A protein surface that mixes hydrophobic side chains with charges of both signs poses an awkward chemical problem. Covering it pushes water aside, which helps over the greasy parts but costs energy wherever a polar group is left without a partner. Our example is RsmD, the bacterial 16S rRNA (guanine(966)-N(2))-methyltransferase, and we compare variants of a 64-residue, three-helix minibinder against it. All structures and outcomes here come from computation, with nothing measured at the bench.

Here is the target: MRIISGEYGGRVLKSPSDQKTRPTSDRLRETLFNILVVRIDENTRFLDLCAGTGAIGIEAISRGAGFATFVDRSRRACALIEKNLDHLQVPENLTEVFCIPAHKFLSKQAAVSWDIIYFDPPYSENYVDVLRSIGAPASVTLSPNGVFIAEHHSKNNLPDLSGEIRRWRLLNQGESSLSFYEKR

And here is the starting binder: QGFSPQDARATYEFAERVNITPEEEAELMRLLEKYERTGTDESLAELVKQALRIKARDKADKAQ

Structure prediction before any mutation:
Amino acid sequence: MRIISGEYGGRVLKSPSDQKTRPTSDRLRETLFNILVVRIDENTRFLDLCAGTGAIGIEAISRGAGFATFVDRSRRACALIEKNLDHLQVPENLTEVFCIPAHKFLSKQAAVSWDIIYFDPPYSENYVDVLRSIGAPASVTLSPNGVFIAEHHSKNNLPDLSGEIRRWRLLNQGESSLSFYEKR
Amino acid sequence: QGFSPQDARATYEFAERVNITPEEEAELMRLLEKYERTGTDESLAELVKQALRIKARDKADKAQ
């Protein structure tokens, strides 16, 4: 997998030897980040939930995000994310990595907000629990003008509403879809 | 479905909120008009690249 654009554009990321996970396509990642160009600057905090190789969060940094948090439950994935960050020489003060399930990470965050949150879990994950957590009235995880983005199979119809967040955009590309949520 | 004309216009409007030079503004307007006329992936890529260059230059100027 290759970083598309920005400071690290063209750089190749280390990938798992196992190919059971479905990676975000180059086309889908490019479309996503072209849509996000208006939201990313040096003040942007990006959260990559279920980060895998870190490709999404690293692309955000490459395009100018000020900070990226990577979360994955897999120790192997977290080690891979760290290796990719080290190989690219991404400054340590721009990133953090947590080896913890997404729902536990979210339950521990009481005062920290992110401007862009990307969620691409393994096939069997429960999207509804994460959507409920982000949309909870007391939640500050998604900043007031932030966007939460879920990548899911096109046949997996996610809800239009979950608490204080609403879907305002649905992108379909082949068998993959991106759902974009904002605070209502 | 994907990147829309509204996304392209937002990209232009965002870049104008920084301290844009007349040369940068003229090029960004030219690229926006090209994308609006052609709608190609290549014209979109050029527009986005120019917006990113403007943002990088503005950031560098503010660091001085």

Each trial is made from the best variant so far, which we call the working design, and judged against it.

## Trial 1: positions 7 and 14

The variant with Asp7→Asn and Phe14→Ile is predicted to bind the target worse than the start. The binder's first helix gives up a negative charge and an aromatic ring. Neither design can be placed reliably on the target, so contacts cannot tell us why. We keep the start.

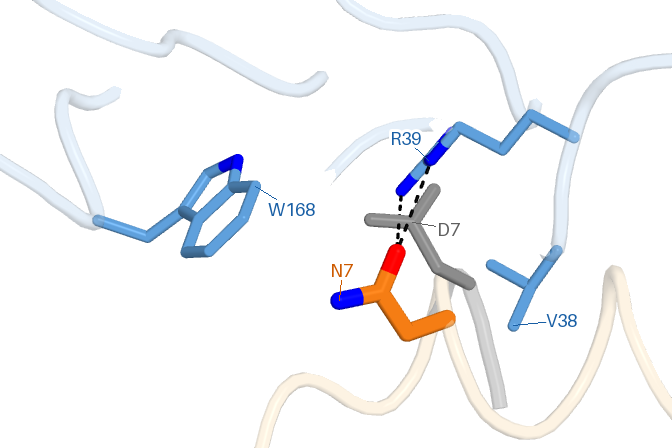
Asp7→Asn near target Val38, Arg39 and Trp168, with the old binder laid onto the new pose; close-ups show old side chains in gray, new ones in orange and target residues in blue. Throughout, dashed lines are the polar contacts of just the one model drawn; the description keeps to bonds found in a majority of the models.

## Trial 2: positions 3 and 55

Phe3→Asp with Lys55→Met leaves the predicted hold on the target looser. The opening loop gains an acid, and the third helix loses a positive charge. Again we have no trustworthy pose to interpret, and the start remains the working design.

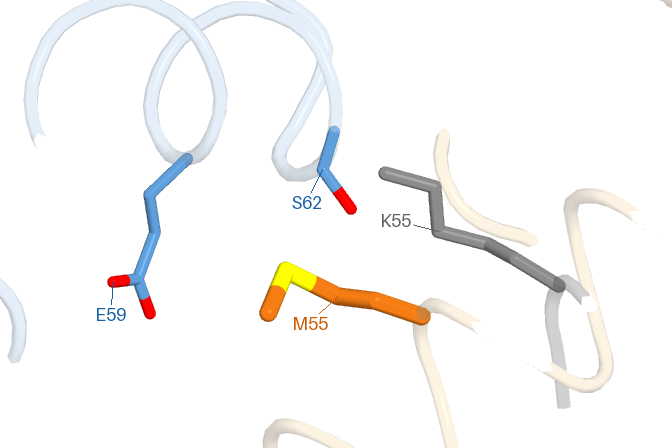
Lys55→Met near target Glu59 and Ser62, with the old binder laid onto the new pose.

## Trial 3: positions 48 and 62

Val48→Arg with Lys62→Arg gives what is expected to be a far better binder, and we now have a credible pose. In the third helix, Arg48 hydrogen-bonds to target Ser5 and Asn34 and lies against Asn34 and Val37, although it comes close to the like charge of target Arg63. Further along, binder Arg62 forms a salt bridge with target Glu42.

Arginine's long reach and multiple hydrogen-bond donors may help anchor this helix, but we cannot divide the credit. Both mutations go forward.

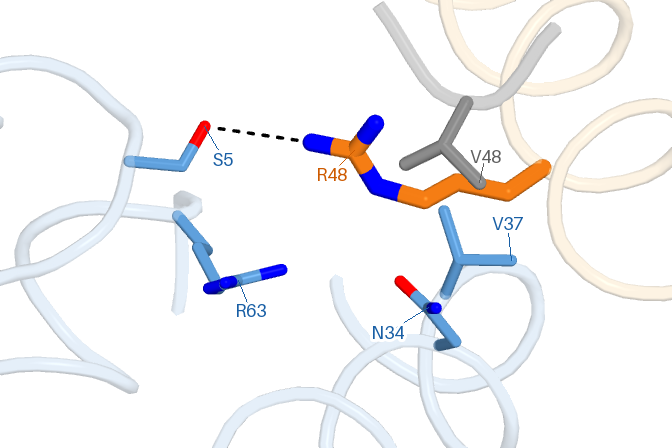
Val48→Arg with target Ser5, Asn34, Val37 and Arg63.

## Trial 4: positions 6 and 7

Gln6→Glu with Asp7→Glu greatly destabilizes the modelled complex. In the working design, Gln6 rests against target Trp168 and Glu182 and hydrogen-bonds to the latter, while binder Asp7 pairs with target Arg169. The variant has no dependable pose. Plausibly, Glu6 puts an acid against an acid, and the longer Glu7 may fit its salt bridge less well. We keep neither.

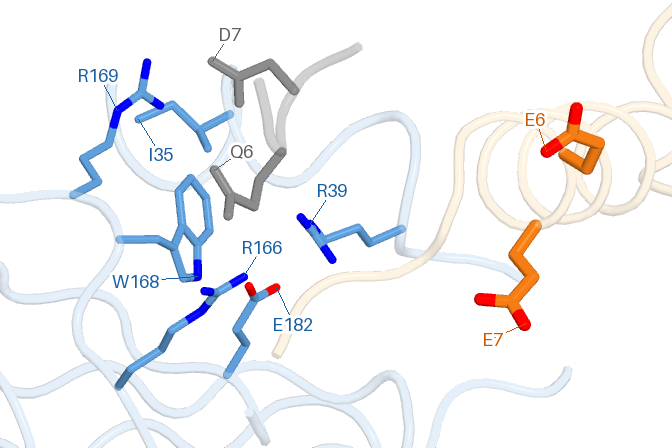
Gln6→Glu and Asp7→Glu laid onto the earlier pose, near target Arg39, Trp168, Arg169 and Glu182.

## Trial 5: positions 35, 48 and 62

The variant carrying Tyr35→Ile, Arg48→Ala and Arg62→Val is predicted to bind better. Yet binder position 35, in the second helix, loses its hydrogen bond to target Arg169, and position 62 loses its bridge to target Glu42. Neither replacement makes a lasting contact. Ala48 retains only the packing against target Asn34, while binder Asp7 gains a salt bridge with target Arg39 and contact with Trp168.

One reading is that removing a bulky positive charge near target Arg63 outweighs the losses, though this trial does not isolate that effect. All three mutations enter the working design.

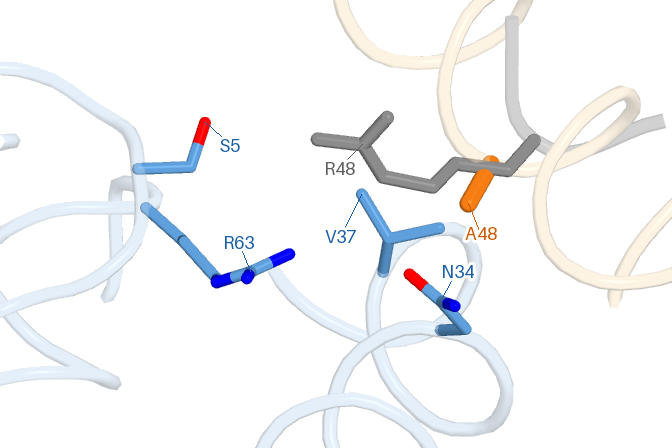
Arg48→Ala with target Ser5, Asn34, Val37 and Arg63.

## Trial 6: positions 4 and 52

Ser4→Ala with Leu52→Glu tightens the predicted hold. In the opening loop, alanine sits against target Trp168 just as serine does. In the third helix, Glu52 keeps leucine's contact with target Val37 and adds a salt bridge to Arg63, although binder Lys55 stops packing against that valine.

Glutamate seems well suited here, with a short hydrocarbon stem for the valine and a charged tip for the arginine. Ala4 may contribute too, and we carry both forward.

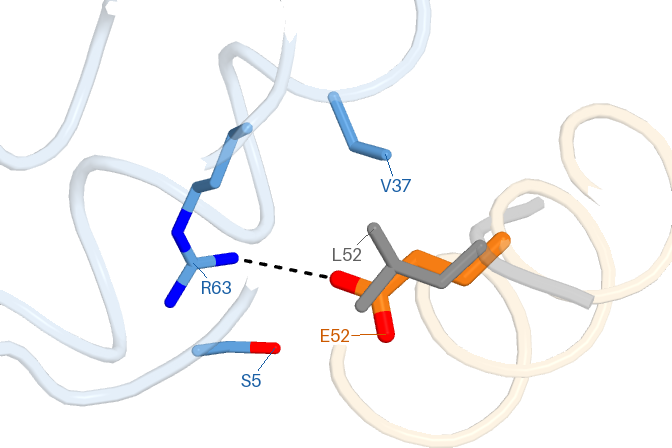
Leu52→Glu with target Ser5, Val37 and Arg63.

## Trial 7: positions 2 and 10

Gly2→Ser with Ala10→Ile is expected to make a far worse binder. Position 2 keeps its backbone hydrogen bond to target Arg169, and position 10, in the first helix, still leans on target Arg39. Binder Gln1 loses a hydrogen bond to target Asn172, and binder Ala48 picks up target Val37.

Such modest changes do not explain so large a drop. The loop may need glycine's flexibility, or isoleucine may be too bulky. The working design stays.

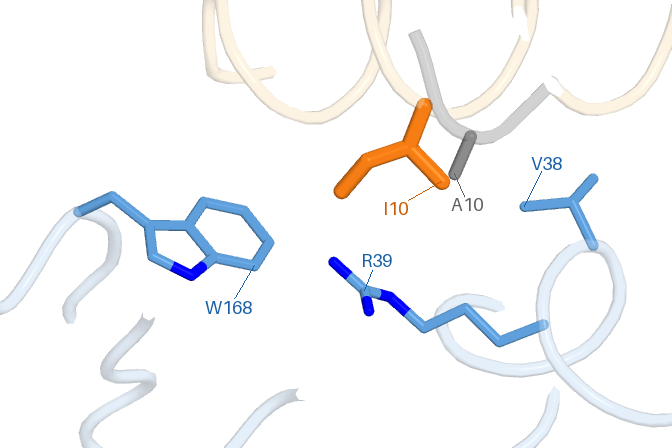
Ala10→Ile with target Val38, Arg39 and Trp168.

## Trial 8: positions 1 and 11

Gln1→Met with Thr11→Phe destabilizes the computed complex. Gln1 ties the binder's tip to a target strand, hydrogen-bonding to Arg169 and Asn172 and lying against Leu171. Methionine, which has no side-chain amide, holds none of these contacts.

Phe11 does settle against target Val38, which threonine only grazes, and binder Ala48 reaches target Val37. The added packing apparently cannot make up for releasing the strand, so we set the pair aside.

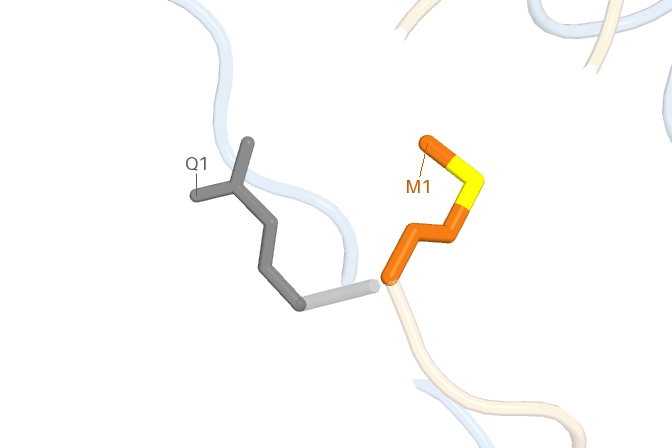
Gln1→Met, with the old binder laid onto the new pose and no target residue near enough to draw.

## Trial 9: positions 4 and 7

The Ala4→Leu, Asp7→Ser variant is predicted to bind far worse. Leu4 trades packing against target Trp168 for a backbone hydrogen bond to Arg169. Ser7 still touches target Trp168 and hydrogen-bonds to Arg39 and Glu182, but the salt bridge to Arg169 is gone.

Binder Phe3, Gln6 and Arg9 find new contacts, while Gln1 lets go of target Leu171 and Asn172. This suggests a local rearrangement that poorly replaces the charge pair and the grip on the strand. Neither mutation is kept.

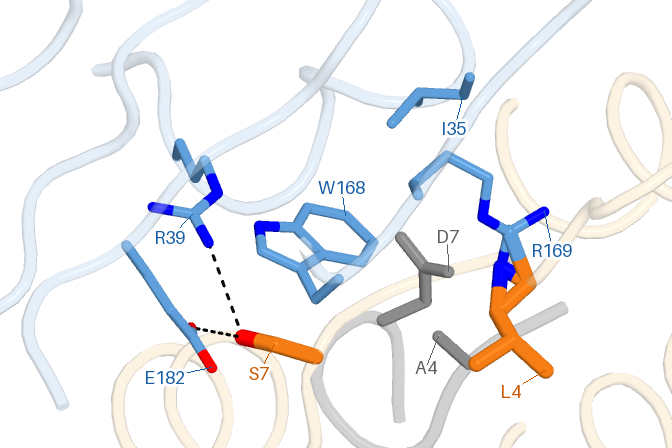
Asp7→Ser and Ala4→Leu with target Arg39, Trp168, Arg169 and Glu182.

## Trial 10: positions 1 and 55

Gln1→Thr with Lys55→Tyr leaves the modelled hold much looser. Thr1 keeps none of glutamine's strand contacts. Lys55 in the working design hydrogen-bonds to the backbone of target Val37 and Ile40, a natural job for an ammonium group facing carbonyl oxygens. Tyr55 instead lies against target Arg27 in a shifted pose, and binder Asp7 leaves target Trp168. We have probably removed two anchors at once, and we stay with the working design.

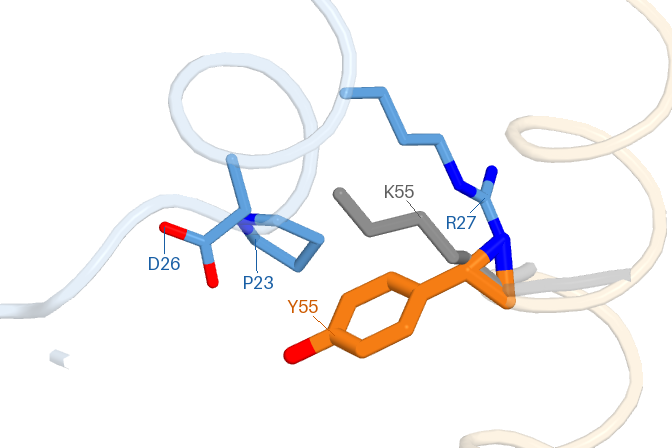
Lys55→Tyr near target Pro23, Asp26 and Arg27, with the old binder laid onto the new pose.

## Trial 11: positions 48 and 55

Ala48→Thr with Lys55→Phe is expected to give a far worse binder, one that cannot be placed with confidence. Phenylalanine's ring cannot supply lysine's hydrogen bonds to the target backbone. Threonine, branched and less comfortable in a helix, may also fit poorly where alanine meets target Asn34. Either could be responsible, and both are dropped.

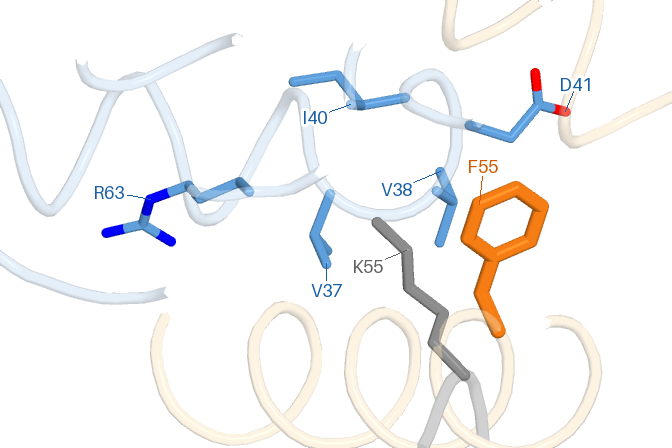
Lys55→Phe laid onto the earlier pose, near target Val37, Val38, Ile40, Asp41 and Arg63.

## Trial 12: positions 35 and 62

Ile35→Tyr with Val62→Arg stabilizes the predicted complex. Two hydrophobic binder residues without steady partners give way to longer side chains with polar tips. Tyr35 again hydrogen-bonds to target Arg169, and Arg62 again bridges to target Glu42. Meanwhile, binder Gln1 loses a hydrogen bond to target Asn172, and binder Asp7 its packing against target Trp168.

Think back to trial 5. Undoing two of its three mutations helps, which points to Arg48→Ala as the source of that gain, although the background has since changed. Tyr35 and Arg62 join the working design.

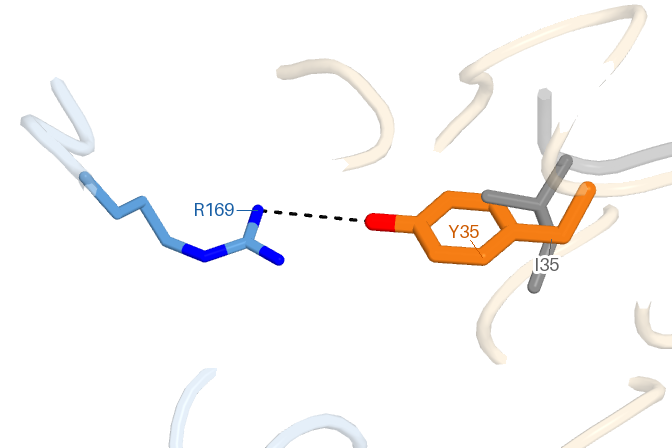
Binder Ile35→Tyr with target Arg169.

## Trial 13: positions 6 and 9

The variant with Gln6→Glu and Arg9→Glu is predicted to bind far worse. Both original residues engage target Glu182, Gln6 by a hydrogen bond and Arg9 by a salt bridge. The variant yields no reliable pose, but two new acids facing a glutamate make repulsion a reasonable inference. We retain Gln6 and Arg9.

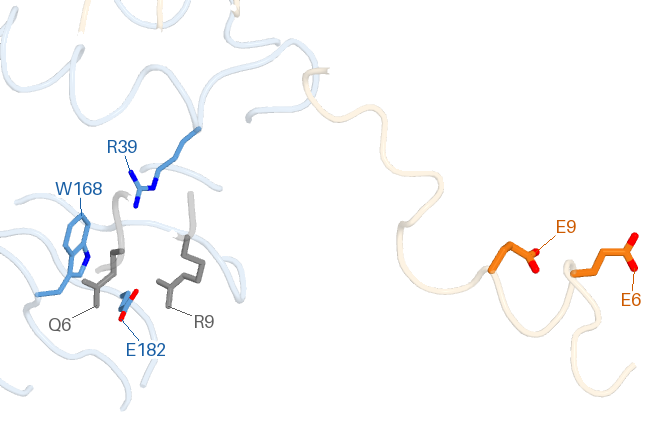
Gln6→Glu and Arg9→Glu laid onto the earlier pose, near target Arg39, Trp168 and Glu182.

## Trial 14: positions 6 and 11

Gln6→Glu with Thr11→Tyr loosens the computed hold. This time we can inspect Glu6. It keeps glutamine's packing and its backbone hydrogen bond to target Arg39, and even bridges to target Arg166, but the hydrogen bond to Glu182 becomes a close approach of like charges.

Tyr11 rests on target Val38, and binder Asp7 and Ala48 gain some packing. However, binder Gln1 and Leu44 lose packing against target Asn172 and Ile35 respectively, and binder Glu52 loses its bridge to target Arg63. Every Glu6 variant fares worse, consistent with repulsion, though none tests it alone. The working design stands.

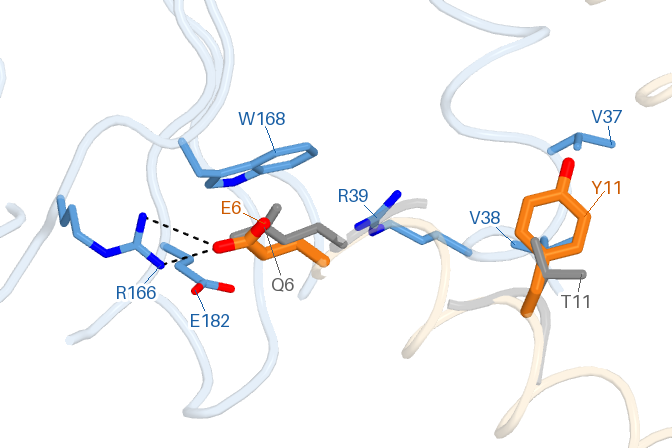
Gln6→Glu and Thr11→Tyr with target Val38, Arg39, Arg166, Trp168 and Glu182.

## Trial 15: positions 9 and 10

Arg9→Trp with Ala10→Ser is expected to produce a much poorer binder, and its placement is uncertain. Tryptophan cannot replace the salt bridge to target Glu182. Serine is more polar and less helix-friendly than the alanine that sits against target Arg39. Both effects may matter, and we take neither mutation.

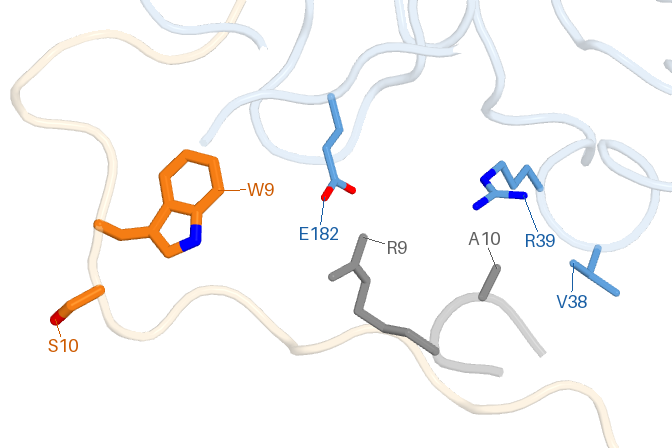
Arg9→Trp and Ala10→Ser laid onto the earlier pose, near target Val38, Arg39 and Glu182.

## Trial 16: positions 10 and 44

Ala10→Tyr with Leu44→Gln strongly destabilizes the modelled complex, leaving no convincing pose. Tyrosine may be too large for alanine's place beside target Arg39. In the third helix, glutamine would put a polar amide where leucine covers target Asn34 and Ile35, probably weakening that packing. These mutations are left behind.

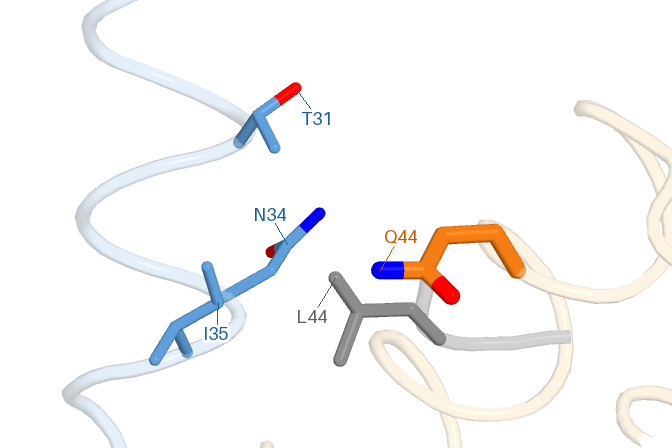
Leu44→Gln laid onto the earlier pose, near target Thr31, Asn34 and Ile35.

## What this target wants

The best design overall comes from trial 12. It differs from the start by Ser4→Ala, Val48→Ala, Leu52→Glu and Lys62→Arg, and it is predicted to bind far better, with a confidently modelled interface.

Here is its sequence: QGFAPQDARATYEFAERVNITPEEEAELMRLLEKYERTGTDESLAELAKQAERIKARDKADRAQ

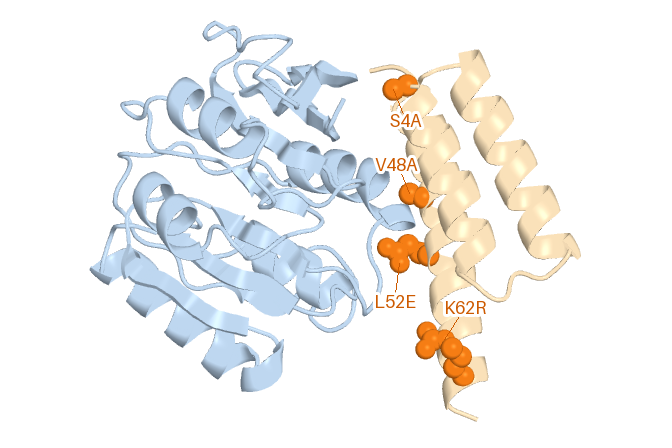
The whole final complex, with the target in pale blue, the binder in pale orange and side chains that differ from the start as orange spheres.

Along the target's strands, the predictions favor a precise polar pattern on the binder: an amide at position 1 for target Leu171 and Asn172, an acid at 7 and tyrosine at 35 for target Arg169, and a neutral amide at 6 with a positive charge at 9 for target Glu182. Small residues are favored at 2, 4 and 10. Binder Phe14 covers target Val38, and binder Arg17, never varied here, pairs with target Asp41.

Along the target's helices and the adjoining loop, they favor leucine at binder position 44 and alanine at 48 and 51, covering target Asn34, Ile35 and Val37. Charged binder residues surround this patch: Glu52 for target Arg63, Lys55 for the backbone of target Val37 and Ile40, Arg62 for target Glu42, and the binder's own Asp41 for target Arg27. Positions 41 and 51 are supported by contacts alone.

Because the mutations always come in groups, each preference remains an inference. With that caution, the predictions argue against acids at 6 and 9, bulk at 4 and 10, aromatic rings at 9, 11 and 55, a positive charge at 48, and giving up Gln1, Asp7 or Lys55 in exchange for extra hydrophobic contact.